# Designing a minibinder for the protease Prp

The target is the ribosomal processing cysteine protease Prp from Bacillota.

Target sequence: MIDITVMDGDKGYKSLKCAGHADYDEYGKDVVCSAVSMLVINTVNGIEKLTDTVLKVTNSNSKDGMLEVVFPNETGKDATLLIDSMILGIKNVIKQYGDGFVSLKIV

Starting binder: SKIEFEGPGFLFEEQQNLYKAVKERVKDDPEKMKELEEVNKQLNEIIDRIKENSDGDKYEVSAKDYIKLNELALEMIAIPQ

In silico complex, binder last:
């Protein structure tokens, strides 16, 4: 299962964590794992390149599907929109493939 | 402080994994294979554009390409369904 956790703060999001494997299929055949990874990676890169939000990668291991990012000053309006867009995309993946492979939690 | 995600390498790897995963599911369906190759061509064009805008270990993505990447990834996973 891929566990996606977004931590909500006072004015924006505090952190984003993506960890694990979808186990939908074998490695290299896992549509769910690869699609979620692309959405998350693209979003983090978009936040860094397109917004003023400060981010720090506190854990990154592409081999194990591990990515943890913190926003020390929380996300601004633009970065919040990008994360909300990512959340909609992940909900779409869950809708298409079922909730047994991807867990999305906003805490 | 700027964070380097090892550039487009991670994005490119996941794009290839996604393509391979969908291809395995639709390889026996010529119409779905054609659709897959068309979507993958568009994804590759965006990835190539990101690589061209990279400065060694750093890369840049336009807002247009950011949005399109997400759309194409979701479109690709819909093909086997």
């Amino acid at each position: 299962m891929i566990d996606i956790t977004v931590m909500d703060g006072d004015k924006g999001y505090k952190s984003l964590k993506c960890a694990g494997h979808a186990d939908y299929d074998e490695y290299g055949k896992d549509v769910v794992c690869s699609a979620v990874s692309m959405l998350v990676i693209n979003t983090v890169n978009g936040i860094e390149k397109l917004t003023d939000t400060v981010l720090k990668v506190t854990n990154s291991n592409s081999k194990d599907g591990m990515l943890e990012v913190v926003f020390p000053n929380e996300t601004g309006k633009d970065a919040t929109l990008l994360i909300d867009s990512m959340i909609l995309g992940i909900k779409n993946v869950i809708k298409q493939y079922g909730d047994g492979f991807v867990s999305l939690k906003i805490v | 402080s700027k964070i380097e995600f090892e550039g487009p390498g991670f994005l490119f790897e996941e794009q290839q994994n996604l393509y391979k995963a969908v291809k395995e599911r639709v390889k026996d369906d010529p119409e779905k294979m054609k659709e897959l190759e068309e979507v993958n061509k568009q994804l590759n064009e965006i990835i190539d554009r990101i690589k061209e805008n990279s400065d060694g270990d750093k890369y840049e993505v336009s807002a247009k390409d950011y949005i399109k990447l997400n759309e194409l990834a979701l479109e690709m996973i819909a093909i086997p369904q």

Every structure here is a computed model, and every binding outcome is a prediction rather than a measurement.

## 1. What does a larger ring do at position 10?

F10W replaces Phe10, which rests against the target's Ile41 and Ser62 from the binder's first helix.

Prediction: Binding is reduced, and the starting binder remains the current lead. No reliable pose emerges, so the contacts cannot tell us why.

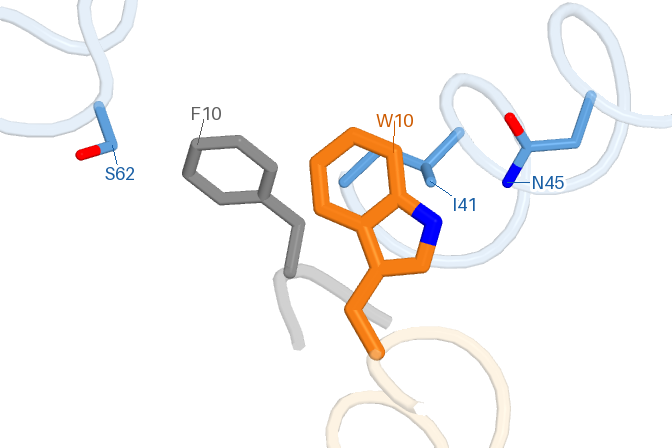
F10W near target Ile41, Asn45 and Ser62, with the old side chain gray, the new one orange and target residues blue. In every panel, a dashed line is a polar contact in that particular model; only those that persist from model to model count as bonds in the text.

## 2. How does asparagine compare with tyrosine at 66?

Y66N changes the third helix, where Tyr66 lies against target Asn42, Thr43, Gly46, Leu50 and Leu82, with backbone hydrogen bonds involving Asn42 and Leu82.

Prediction: Binding is greatly improved, making this design the current lead. Asn66 keeps the Leu50 contact and hydrogen-bonds to both the side chain and backbone of Asn42. A compact amide, able to donate and accept hydrogen bonds, probably suits this polar spot better than a broad ring.

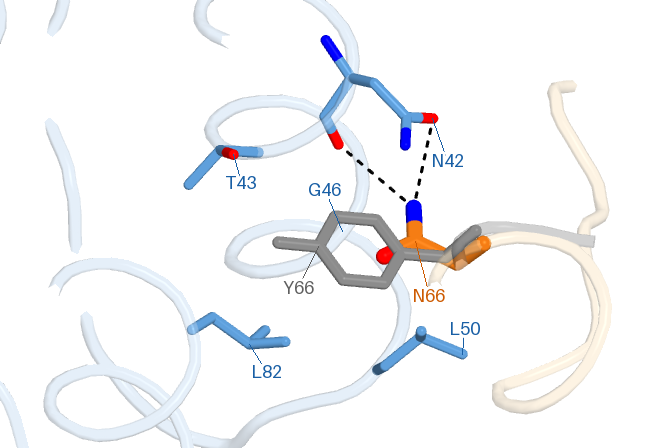
Y66N with target Asn42, Thr43, Gly46, Leu50 and Leu82.

## 3. What happens when two first-helix leucines change?

This design combines L11F and L18E. Leu11 touches target Met38 and Ile41, while Leu18 covers Val31, Ser34, Ala35 and Met38.

Prediction: Binding is sharply reduced, with no dependable pose. Burying a charge on this mostly hydrophobic patch could be costly, as could crowding it with a ring, but the two effects cannot be separated.

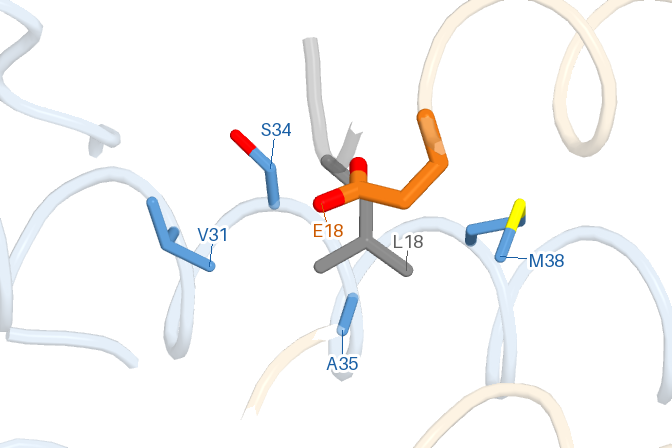
L18E with target Val31, Ser34, Ala35 and Met38.

## 4. What do arginines bring to 21 and 69?

A21R and L69R alter the first and third helices. Ala21 sits against target Asp30 and Val31, and Leu69 against Asn42.

Prediction: The pair leaves binding much reduced. Arg21 hydrogen-bonds to Ser34 and Arg69 to Asn42, but the binder's Leu11 loses Met38 and Ile41. One or both long, charged side chains may disturb the helix packing.

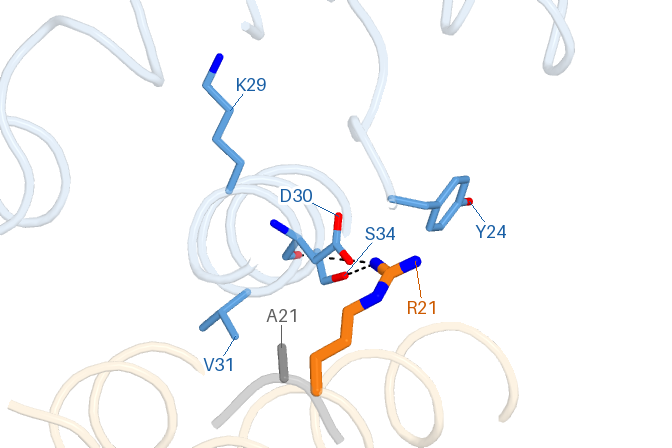
A21R with target Tyr24, Lys29, Asp30, Val31 and Ser34.

## 5. What if charge and hydrophobicity trade places?

E4V and F5E change the N-terminal loop, where Glu4 hydrogen-bonds to target Ser62 and Phe5 touches Leu67.

Prediction: Binding is essentially unchanged, so the current lead stays. Val4 meets Glu48, Glu5 finds no lasting partner, and the binder's Ile3 picks up Leu67. The loop seems able to rearrange and compensate.

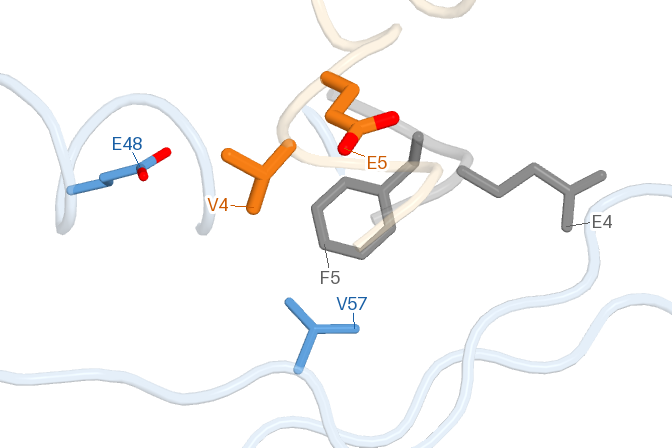
F5E and E4V with target Glu48 and Val57, the old binder overlaid on the new pose.

## 6. How does tyrosine fare at 11?

L11Y replaces the first-helix leucine that contacts target Met38 and Ile41.

Prediction: Binding is reduced. Tyr11 lies against Asn42 instead, suggesting that a rigid ring with a hydroxyl fits the hydrophobic pair less well than leucine.

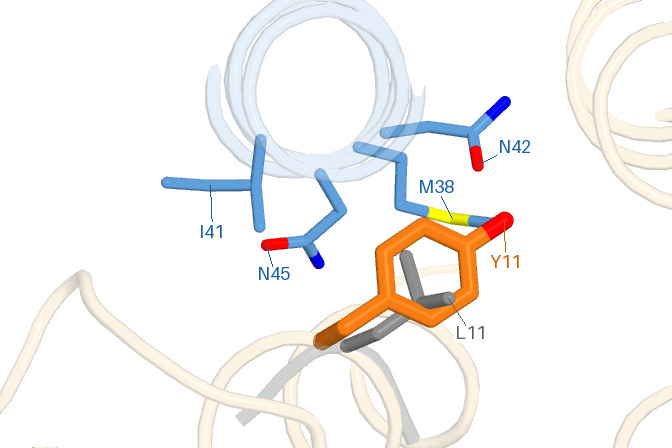
L11Y with target Met38, Ile41, Asn42 and Asn45.

## 7. Proline or leucine near the C-terminus?

P80L replaces a loop proline that only grazes target Tyr97.

Prediction: This design shows reduced binding. Leu80 reaches Val31, but the binder's Gln81 no longer packs against Tyr97. Proline's rigidity may help position the tail.

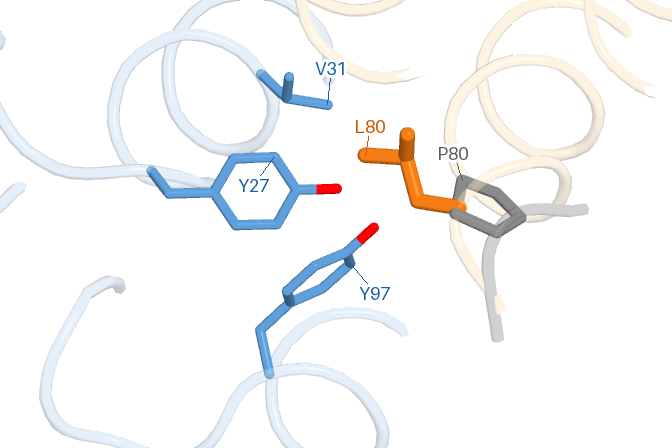
P80L with target Tyr27, Val31 and Tyr97.

## 8. What does a charge do at the last residue?

Q81R changes the terminal glutamine, which touches target Gln96 and Tyr97 and hydrogen-bonds to the latter.

Prediction: Binding is reduced. Arg81 retains only Gln96, so the shorter, neutral amide is probably the better partner for Tyr97.

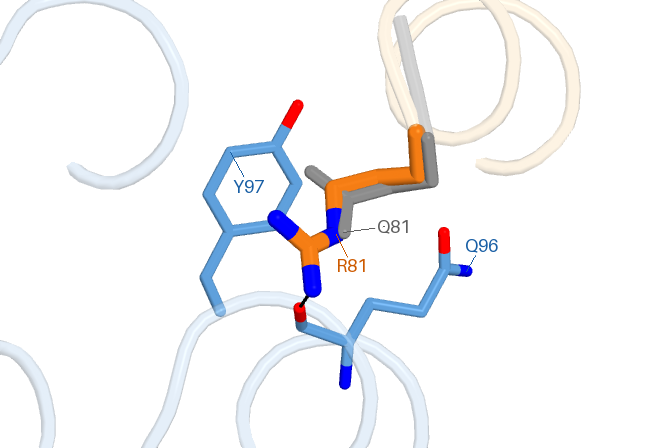
Q81R with target Gln96 and Tyr97.

## 9. Ring or branched chain at 5?

F5I replaces the loop phenylalanine that rests on Leu67 in a target strand.

Prediction: Binding stays effectively unchanged, and the substitution is not kept. Ile5 holds Leu67 and adds Ser60. As in design 5, the ring appears dispensable.

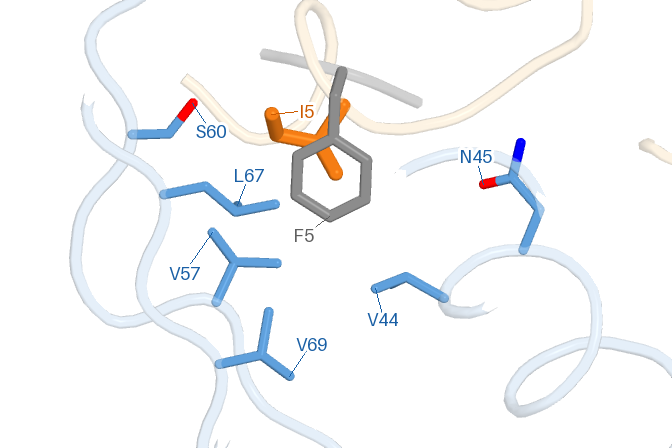
F5I with target Val44, Asn45, Val57, Ser60, Leu67 and Val69.

## 10. What does a smaller residue do at 11?

L11A trims to a methyl group the leucine that meets target Met38 and Ile41.

Prediction: A large reduction in binding follows. Ala11 touches only Asn42. Since tyrosine also loses the hydrophobic pair, leucine's size and shape both seem to matter.

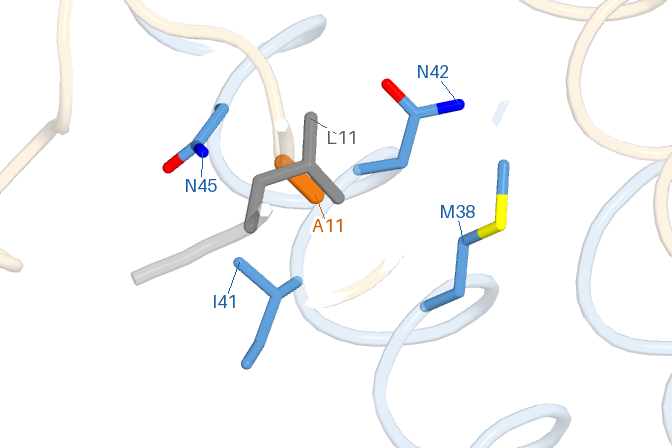
L11A with target Met38, Ile41, Asn42 and Asn45.

## 11. What if a ring leaves 59 and another arrives at 66?

Y59L and N66W come together. Tyr59, in a loop, lies against target Asn45 and Lys49; Asn66 hydrogen-bonds to Asn42 and touches Leu50.

Prediction: Binding is greatly reduced. Trp66 contacts Asn42, Gly46, Leu50 and Leu82 without hydrogen bonds, and Leu59 merely brushes Leu50. The binder shifts, and its Leu11 leaves Met38 and Ile41. This fits a preference for a small amide at 66, though Y59L may share the blame.

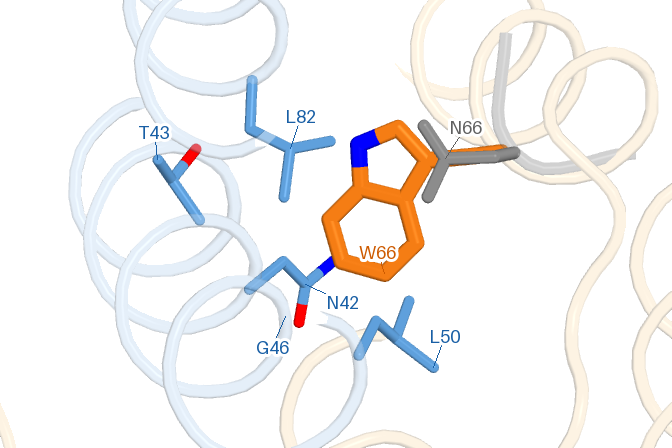
N66W with target Asn42, Thr43, Gly46, Leu50 and Leu82, the old binder overlaid on the new pose.

## 12. What does reversing the charge at 25 do?

R25E changes a first-helix arginine that leans on target Val31.

Prediction: The reversal reduces binding. Glu25 hardly reaches Val31, and its negative charge may be unwelcome near the target's Asp30.

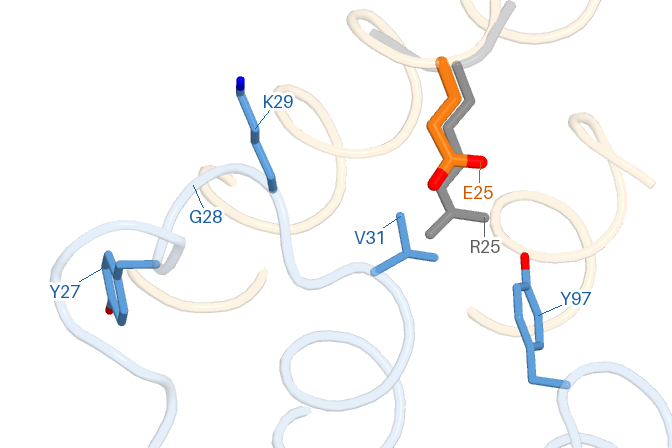
R25E with target Tyr27, Gly28, Lys29, Val31 and Tyr97.

## 13. How do hydrophobic swaps at 10 and 69 combine?

F10W returns, now with L69I. In the current lead, Phe10 touches target Ile41 and Leu69 touches Asn42.

Prediction: Binding is improved, and both substitutions join the current lead. Trp10 spans Ile41, Ser62, Gly65 and Leu67, while Ile69 stays on Asn42. The binder's Gly7 gains a backbone hydrogen bond to Asn45, and its Leu11 trades Ile41 for Asn42.

Wider ring coverage may help, but neither substitution can claim the gain alone. F10W reduced predicted binding in design 1, so any benefit from it may depend on Asn66, Ile69 or both.

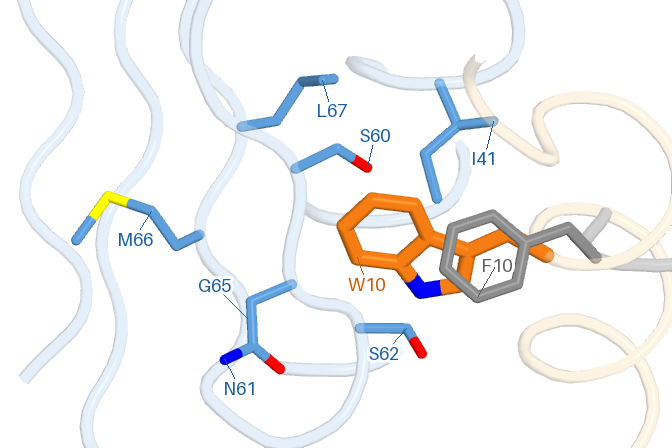
F10W with target Ile41, Ser60, Asn61, Ser62, Gly65, Met66 and Leu67.

## 14. Acid or base at 6?

E6K reverses the charge of a loop residue with no persistent target contact.

Prediction: Binding is about unchanged, and the current lead stands. Lys6 also stays clear of the target, which likely explains the indifference.

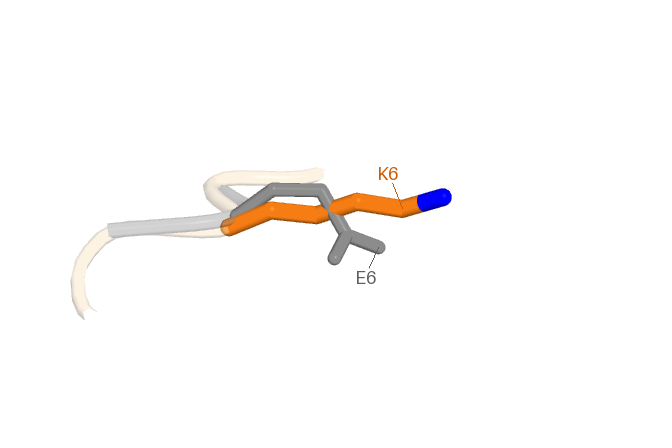
E6K, with no target residue close enough to draw.

## 15. What does an extra carbon do at 61?

V61I enlarges a loop valine that rests against target Lys49.

Prediction: There is no appreciable change in binding, and Val61 stays. Ile61 only skims Asn42, Lys49 and Leu50, so the added carbon apparently finds no pocket to fill.

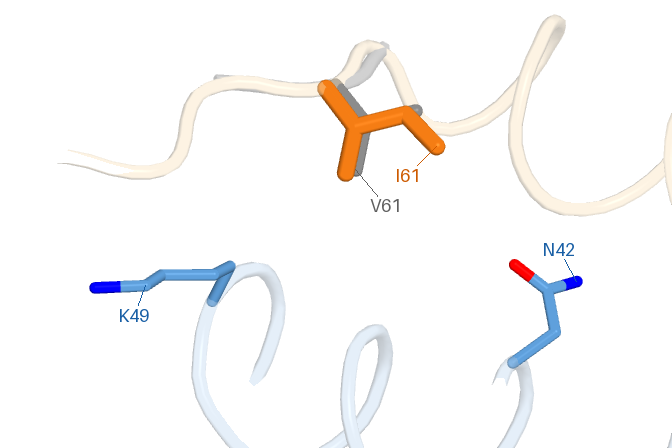
V61I with target Asn42 and Lys49.

## 16. What about hydrophobic residues in two loops?

E4L accompanies V61I. In the current lead, Glu4 has no stable target partner and Val61 touches Lys49.

Prediction: Binding is again essentially unchanged, and neither substitution is kept. Leu4 grazes Ser60, and Ile61 makes the same faint contacts as before. Both probably remain too peripheral to matter much.

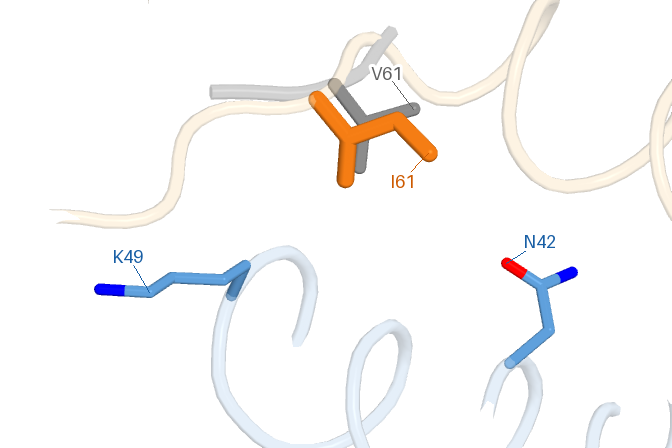
V61I with target Asn42 and Lys49.

## What Prp wants from a binder

The best design overall is design 13, carrying F10W, Y66N and L69I. Its modeled interface is confident, and its predicted binding is greatly improved over the start.

Final binder: SKIEFEGPGWLFEEQQNLYKAVKERVKDDPEKMKELEEVNKQLNEIIDRIKENSDGDKYEVSAKDNIKINELALEMIAIPQ

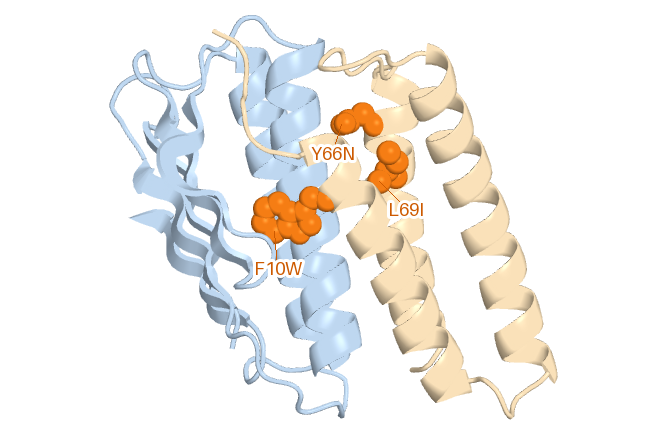
The final complex, with the target pale blue, the binder pale orange and the changed side chains as orange spheres.

The predictions favor a small amide at binder position 66, hydrogen-bonding to target Asn42. Along the first helix, they favor leucine at 11 against target Met38 and arginine at 25 beside Asp30 and Val31. Leu18 covers the hydrophobic patch between them, though it is never changed alone. Trp10, reaching from target Ile41 to Leu67, is favored in the company of Asn66 and Ile69.

At the C-terminus, the models prefer Pro80 and Gln81 beside target Tyr97. The binder's Asn70, Leu74 and Ile77 also contribute modeled contacts but remain untested, while positions 4, 5, 6 and 61 tolerate the substitutions tried.

The predictions argue against rings at 66, alanine or tyrosine at 11, glutamate at 25, and the combinations L11F with L18E and A21R with L69R. Overall, they favor well-fitted hydrophobic side chains around the target's Val31, Met38 and Ile41, with a compact polar partner for Asn42.